Scientist: The target is a polyhydroxyalkanoic acid system protein from Pseudomonadota: MSIEQTTINLGDEYDNALRDALRAVLLNNKAMGVDTSWGIGGSQEIAMSKVRLGDGLITIESETYIGLTISGPKQIVEKLAEEVRKELNPSSD

The starting antibody Fv, numbered sequentially along each chain, is: VH: QVQLQQSGPRLVRPSQTLSLTCAISGDSITDEDREWSWIRQSPSRGLEWLGRTLFFPFPHNDYAVSVKSRITVNPDTSRNQFTLQLNSVTPEDTALYYCARGDVSGSGFYIDYWGQGTLVTVSS VL: QSALTQPASVSGSPGQSITISCTGTSSDIGYYDYVSWYQQHPDKAPKVLLYDVSKRPSGVSSRFSGSKSGNTASLTISGLQAEDQADYHCSSLARNQRWVFGGGTKLTVL

Backbone model:
């Protein structure tokens, strides 16, 4: 009944190719922005964006020294993570 | 209700910097469902997207490959406006310049509001 | 030269249907389904007619319809009217997430 949640670390928060790949995947899945916030926790910068994909809510976080993470329903998050990997390596087909 | 009001000089000399400003009313520049573009139009090239600023999923700027070495688009969140700077202009940069709002929500991805246009002539 | 290819001009008589094509590479128009069409009357800014290939914004007549097959998108105007005489532009989000435009099509209503 409950939707299993997961978090996947996609890589470094400042990796431009990774950030472009994530944006491409979000666009291709017609993700809708819901909320965005920026902050500083101690000596670290934190950015969070919440997006909706159909019935699922995905949290995207960019955090200094932690990386770029996606969190939400397991099946959606795992699908998005796989699509990001494919976007970074399209010739691996 | 949304309005994009353009301002800036209409005559620019070659090698100088073309600078235009787009003031936004009826909306917020930081809305994650929006992108804010500069687009120009000339008889020889038609419509040409130059670049944008947006805040989805995080603050980011994108520029057309053809101008990326010369262009900067700057958001000014405190004044709810954004600017175009195009360096080292030549007569080929003569065009009608538009600022524009794009809708990037999950319901669509398109340009829904255009400024009034500014005809910029690059000439001695 | 434009990333997307449109016919330079098309013409039709009132009441007829016409179709304007927009073709590009797989990277320019084949990667996403974010194709939009804009109508531009003389001395006016463009106005969106269709987005996401075939969706109409509120207030746009159902006479305007769109489709895409492979790397070619099409705008169809049915029941052609004199006021449809204008320039028509296609646009697509390319794989590198930058917008590209077609060269434009001048529609003449005879």
């Amino acid at each position: 009944m409950s939707i299993e949640q997961t978090t996947i670390n996609l890589g470094d928060e400042y990796d431009n190719a990774l950030r472009d790949a994530l944006r491409a995947v979000l666009l291709n899945n017609k993700a809708m922005g819901v909320d965005t916030s920026w902050g500083i926790g101690g000596s670290q910068e934190i950015a969070m964006s919440k997006v909706r994909l159909g019935d699922g809510l995905i949290t995207i976080e960019s955090e200094t020294y932690i990386g770029l993470t996606i969190s939400g329903p397991k099946q959606i998050v795992e699908k998005l993570a796989e699509e990001v990997r494919k976007e970074l390596n399209p010739s691996s087909d | 209700q949304v309005q994009l009001q353009q301002s800036g000089p209409r005559l620019v000399r070659p090698s100088q910097t073309l600078s235009l400003t787009c003031a936004i009313s009826g909306d917020s520049i930081t809305d994650e469902d929006r992108e804010w573009s500069w687009i120009r139009q000339s008889p020889s090239r038609g419509l040409e997207w130059l670049g944008r600023t947006l805040f989805f999923p995080f603050p980011h700027n994108d520029y057309a490959v053809s101008v990326k070495s010369r262009i900067t688009v700057n958001p000014d969140t405190s004044r709810n406006q954004f600017t175009l700077q195009l360096n080292s202009v030549t007569p080929e940069d003569t065009a009608l310049y538009y600022c524009a709002r794009g809708d990037v929500s999950g319901s669509g991805f398109y340009i829904d509001y255009w400024g009034q246009g500014t005809l910029v002539t690059v000439s001695s | 030269q434009s990333a997307l290819t449109q016919p330079a001009s098309v013409s039709g008589s009132p009441g007829q249907s016409i179709t304007i094509s927009c073709t590009g590479t797989s990277s320019d128009i084949g990667y996403y389904d974010y194709v939009s069409w804009y109508q531009q009357h003389p001395d006016k800014a463009p106005k969106v007619l269709l987005y996401d290939v075939s969706k109409r914004p509120s207030g746009v007549s159902s006479r305007f319809s769109g489709s895409k097959s492979g790397n070619t998108a099409s705008l169809t105007i049915s029941g052609l009217q004199a006021e449809d005489q204008a320039d028509y532009h296609c646009s697509s989000l390319a794989r590198n997430q930058r917008w590209v435009f077609g060269g434009g099509t001048k529609l003449t209503v005879l």

All structures and outcomes here come from computational prediction, not measurement.

VL D33 has no steady target contact. Does D33->W improve affinity?

Colleague: No, predicted affinity is steady, so the starting design remains our template. The tryptophan rests against target K30, apparently adding little.

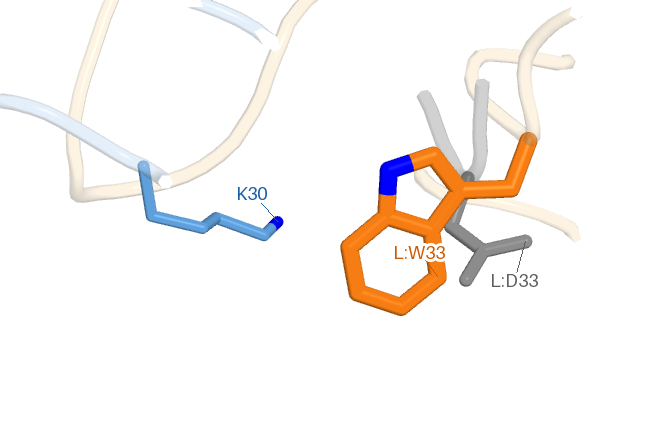
VL D33->W near target K30, with the old side chain gray, the new one orange and target residues blue. Only one of the repeated predictions is pictured each time, with dashes for its possible hydrogen bonds; only those that persist from model to model count as bonds in the text.

Scientist: VH F58 lies against target A47, M48, I60, S62 and L68. VL Q97 hydrogen-bonds to target R23 and the D20 backbone. Does F58->T/Q97->W compromise binding?

Colleague: Yes, it is predicted to. No reliable pose emerges, and neither edit can be blamed alone.

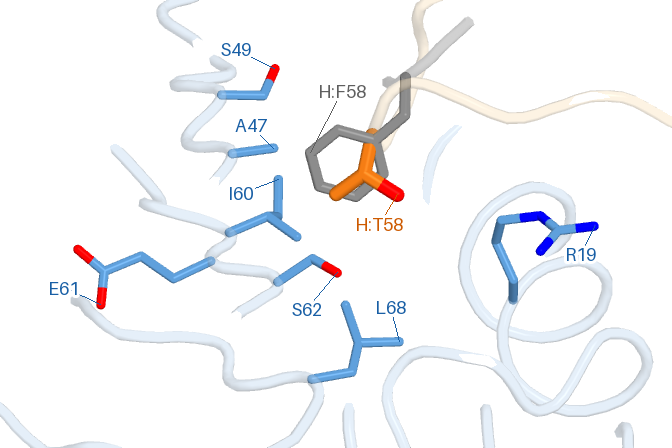
VH F58->T near target A47, I60, S62 and L68.

Scientist: VH F56 touches target G33 and V51, and VL R95 forms a salt bridge with target E87. How does F56->W/R95->K bind?

Colleague: Much like the template, in the prediction. The tryptophan meets target L26 and V51, while the lysine loses the bridge. A new one between VH D62 and target R23 may compensate.

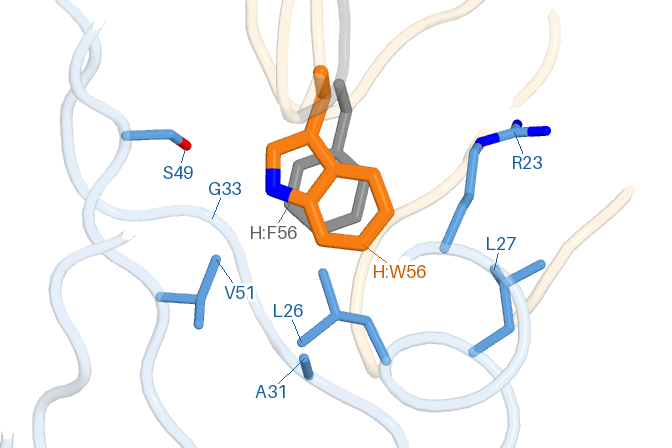
VH F56->W near target L26, G33 and V51.

Scientist: Next to VH F56, P57 sits against target R23 and L26. Does VH F56->T/P57->N improve affinity?

Colleague: No, predicted affinity drops sharply, leaving no dependable pose. Two polar replacements probably suit this largely hydrophobic patch poorly.

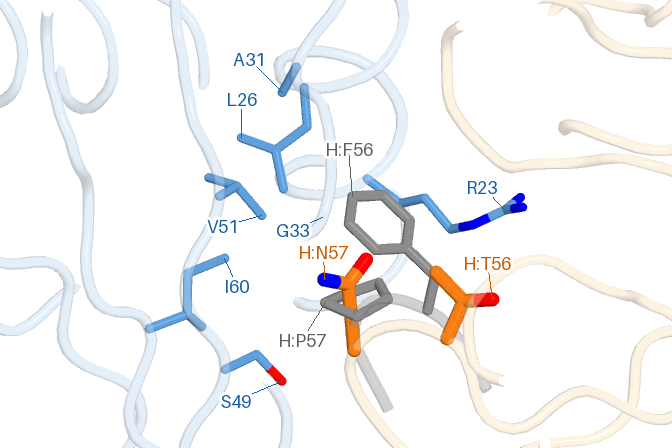
VH F56->T/P57->N near target R23, L26, G33 and V51.

Scientist: Does VH P57->N alone compromise binding?

Colleague: Yes, modelled binding weakens, though less severely. The pose is uncertain, but the loop may need proline's rigidity or its compact nonpolar ring.

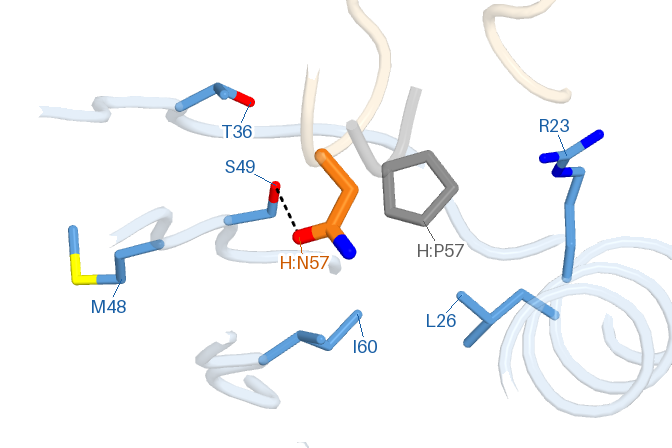
VH P57->N near target R23 and L26.

Scientist: VH P59 touches target W38, while VH S105 has no steady partner. How does P59->L/S105->T compare?

Colleague: It is expected to bind about as well as the template. The leucine only grazes target R19 and the threonine meets target M32, so a loss and a gain may cancel.

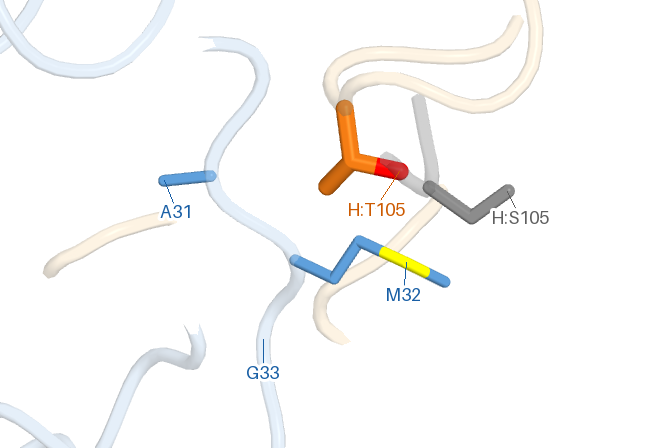
VH S105->T near target A31, M32 and G33.

Scientist: Back at VH F58, with its broad nonpolar contact, does F58->N improve affinity?

Colleague: No, computed affinity holds level. Asparagine hydrogen-bonds to target S62 and neighboring contacts shift, which may make up for the missing ring.

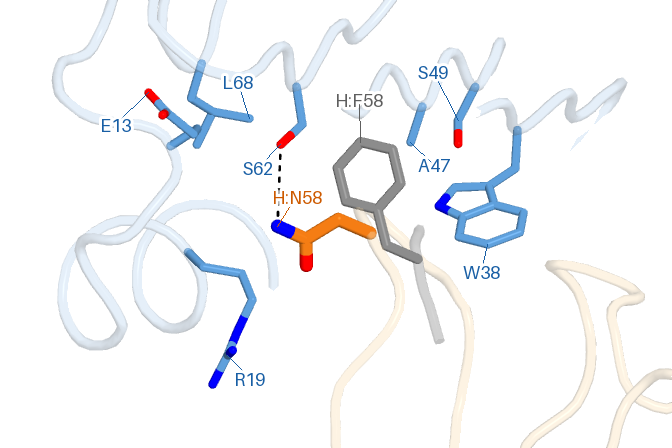
VH F58->N near target A47, S62 and L68.

Scientist: VH S107 brushes target M32, and VL D33 has no lasting contact. Does S107->A/D33->G compromise binding?

Colleague: No, the mutant roughly matches the template's predicted binding. Neither new residue engages the target, which probably explains why.

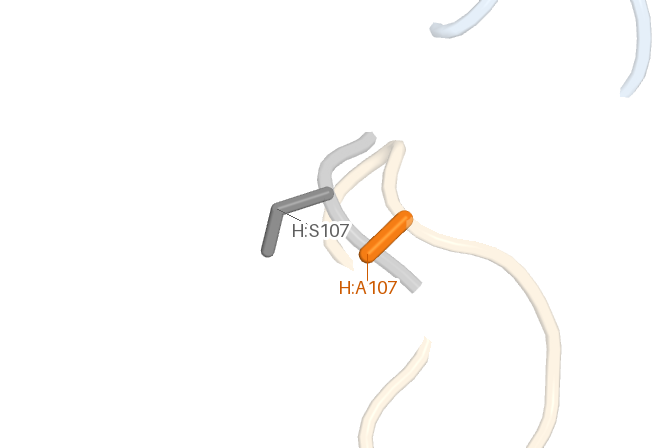
VH S107->A, with the old binder overlaid on the new pose and no target residue close enough to draw.

Scientist: VL Y31 hydrogen-bonds to target E87, and VL Q97 to target D20 and R23. How does Y31->N/Q97->Y bind?

Colleague: More weakly, by prediction, and without a trustworthy pose. Both mutants with an aromatic at VL 97 suffer, hinting that glutamine's hydrogen bonds matter, but each carries a second edit.

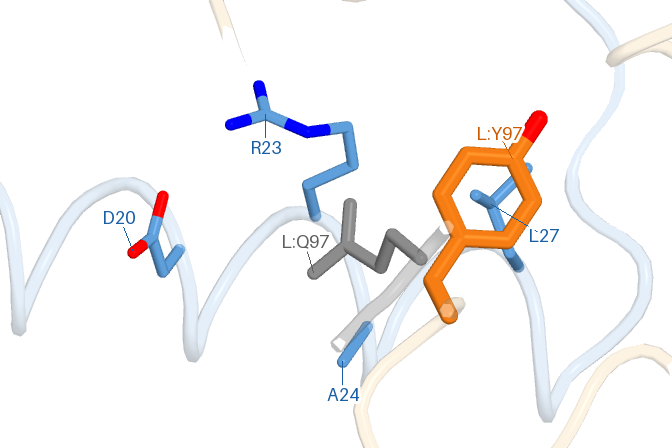
VL Q97->Y near target D20, R23, A24 and L27.

Scientist: VH E32 skims the target loop from G33 to T36, and VH P57 touches target R23 and L26. Does E32->G/P57->F improve affinity?

Colleague: No, predicted affinity hardly moves. Glycine just reaches target T36, while phenylalanine meets target I60 and bonds through its backbone to S49. Packing lost by VH F56 and F58 may offset that.

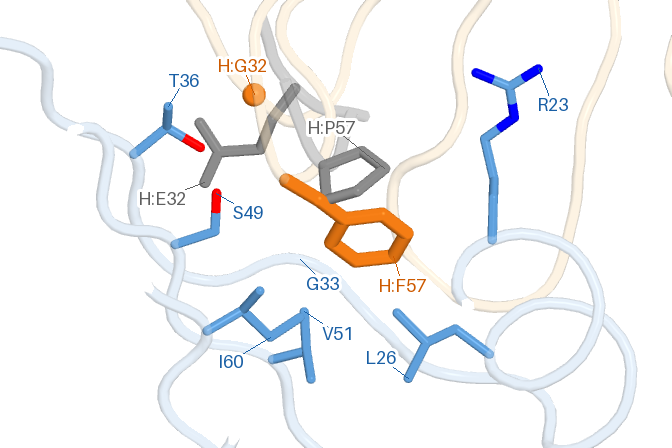
VH E32->G/P57->F near target T36, S49 and I60.

Scientist: VL Y32, in CDR-L1, lies against target helix residues A24, L27 and N28. Does Y32->K compromise binding?

Colleague: No, it is a predicted improvement and becomes the template. Lysine only grazes target N28, and VL Y34 and Q97 lose hydrogen bonds to the target backbone. However, VH L54, F56 and P57 gain packing on target R23, L27 and I60, respectively. Removing the ring may let CDR-H2 settle more closely.

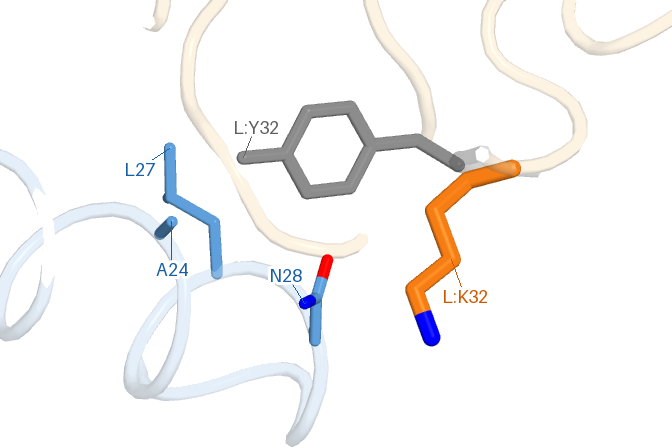
VL Y32->K near target A24, L27 and N28.

Scientist: In this template, VH E32 in CDR-H1 hydrogen-bonds to target T36. How does E32->R bind?

Colleague: More tightly in the prediction, so the edit is carried forward. Arginine lies against target G33 and W38 and hydrogen-bonds to S49 and the backbones of V34 and K50. Its reach and hydrogen-bond donors seem to outweigh contacts lost elsewhere with target R23.

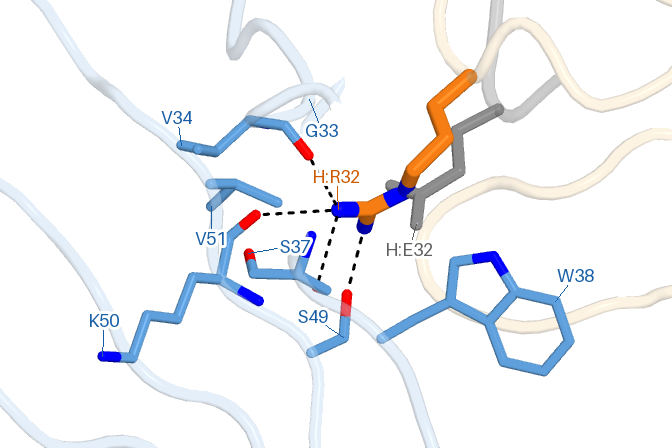
VH E32->R near target V34, W38, S49 and K50.

Scientist: VH F58 now touches target A47 through S49, I60 and S62. VL R95 pairs with target E87 and touches P90. Does F58->R/R95->N improve affinity?

Colleague: No, computed affinity falls steeply, and the pose is unresolved. A charge in a largely nonpolar site could be responsible, as could the lost salt bridge, although earlier mutants tolerate losing either the ring or the bridge.

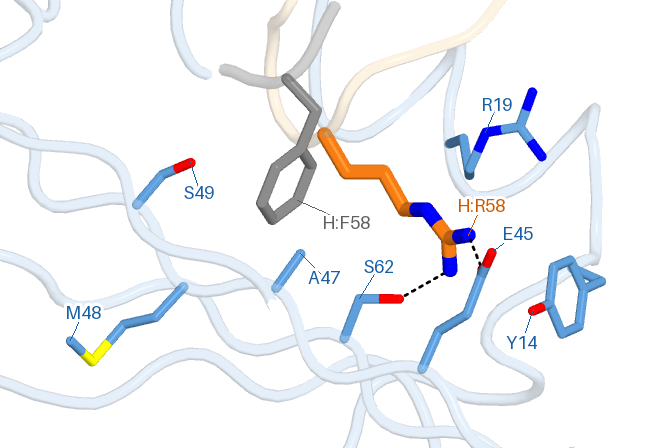
VH F58->R near target R19, A47, M48 and S62.

Scientist: VH L54 now barely reaches target R23, and VH D103 has no steady contact. Does L54->G/D103->T compromise binding?

Colleague: No, modelled binding improves, and both edits join the template. Neither new residue holds the target, so direct contacts don't explain it. Elsewhere, VH E35 regains a salt bridge with target R23, VH F58 meets target R19, and VH R32 trades its bonds to target S49 and K50 for packing on V34. The loops may be resettling in response to either edit or both.

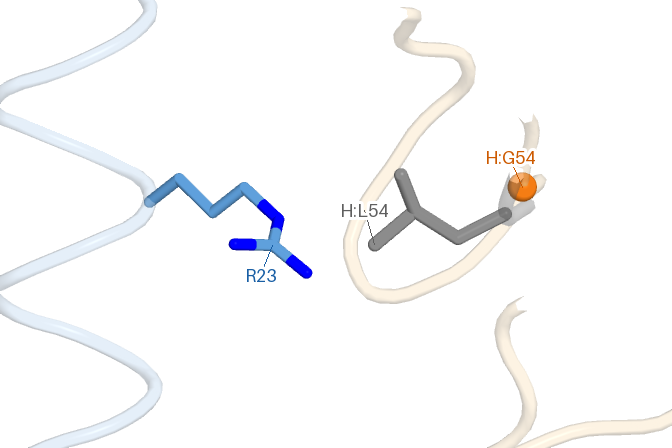
VH L54->G near target R23.

Scientist: VH G106, in CDR-H3, makes backbone-to-backbone hydrogen bonds with target K30 and A31. How does G106->S compare?

Colleague: It is predicted to bind more weakly. Serine loses those bonds and only brushes target K30. Such a close backbone approach probably needs glycine's small size or flexibility.

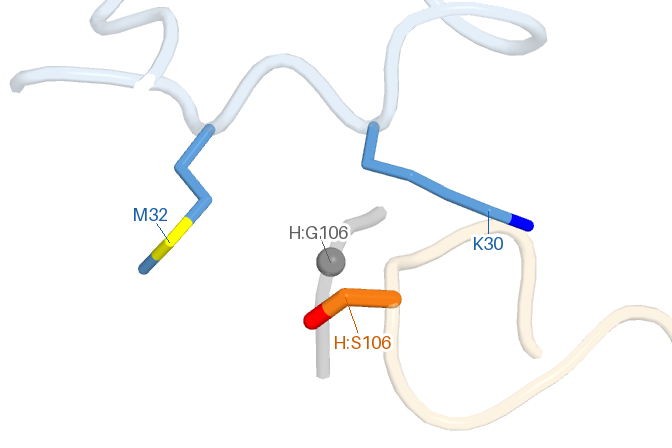
VH G106->S near target K30 and M32.

Scientist: VH P57 touches target R23 and L26, and its backbone now bonds to S49. Does P57->F alone improve affinity?

Colleague: No, predicted affinity drops. Phenylalanine keeps those contacts and adds target L22 and I60, but VH F56 loses target M32 and G33, and VH F58 loses target R23. The ring seems to displace its neighbors, a cost tolerated earlier on a different template alongside VH E32->G.

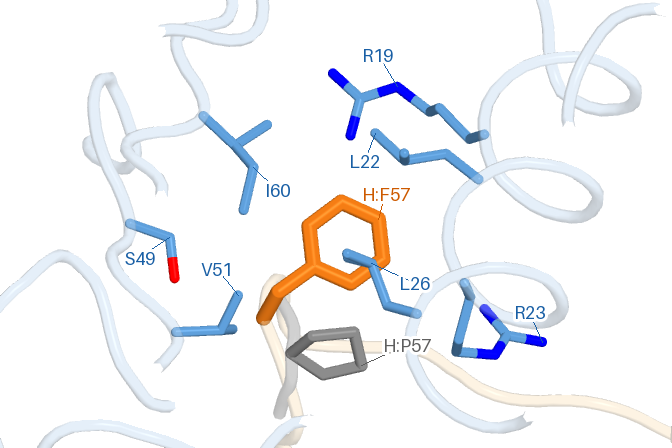
VH P57->F near target L22, R23, L26 and I60.

Scientist: With that proline and glycine still in place, does VH P57->Q/G106->Y compromise binding?

Colleague: Yes, severely, according to the prediction. Glutamine keeps target L26 and S49 but loses R23, while tyrosine rests on target M32 without glycine's backbone bonds. VH F56 and F58 also lose packing. Both edits plausibly contribute.

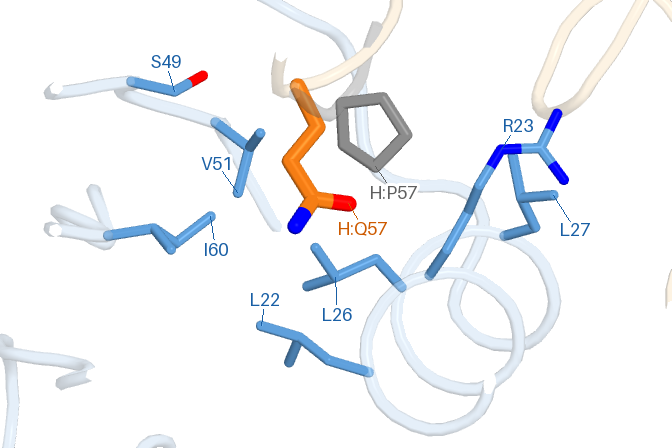
VH P57->Q near target R23, L26 and S49.

Scientist: Which design is best overall?

Colleague: The one combining VL Y32->K with VH E32->R/L54->G/D103->T. It has a confidently modelled interface and is predicted to bind far better than the start: VH: QVQLQQSGPRLVRPSQTLSLTCAISGDSITDRDREWSWIRQSPSRGLEWLGRTGFFPFPHNDYAVSVKSRITVNPDTSRNQFTLQLNSVTPEDTALYYCARGTVSGSGFYIDYWGQGTLVTVSS VL: QSALTQPASVSGSPGQSITISCTGTSSDIGYKDYVSWYQQHPDKAPKVLLYDVSKRPSGVSSRFSGSKSGNTASLTISGLQAEDQADYHCSSLARNQRWVFGGGTKLTVL

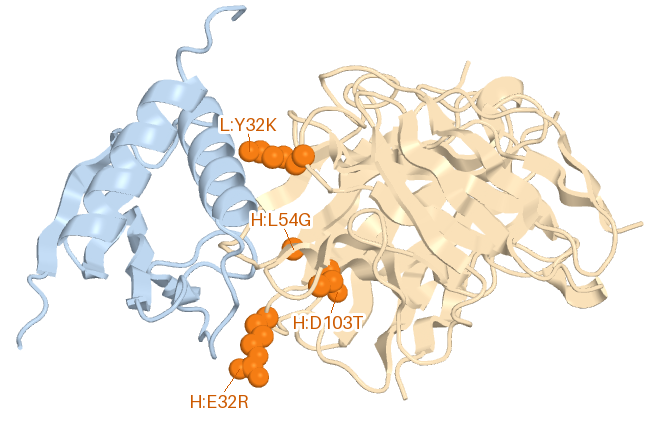
The final complex, with the target pale blue, the binder pale orange and side chains that differ from the start as orange spheres.

Scientist: So what does this target want from a binder?

Colleague: The predictions favor a hydrophobic CDR-H2 tip, VH F55 through P59, against the target helix around R23 and L26 and nearby W38 and V51. Proline suits VH 57, while VH 58 also tolerates asparagine in the starting design. In CDR-H3, they favor glycine at VH 106 for backbone pairing, with nonpolar VH V104 and F109 covering target L27.

Around that core, VH E35, VH H60 and VL Q97 give target R23 acidic or hydrogen-bonding partners. Arginine is favored at VH 32, where it ends up paired with target D35, as are lysine over tyrosine at VL 32 and the combination of VH G54 and T103.

The predictions argue against polar or bulky replacements at VH 57, side chains at VH 106 and, less certainly, aromatics at VL 97 or arginine at VH 58. A larger residue's extra contacts seem to bring no benefit when its neighbors lose theirs.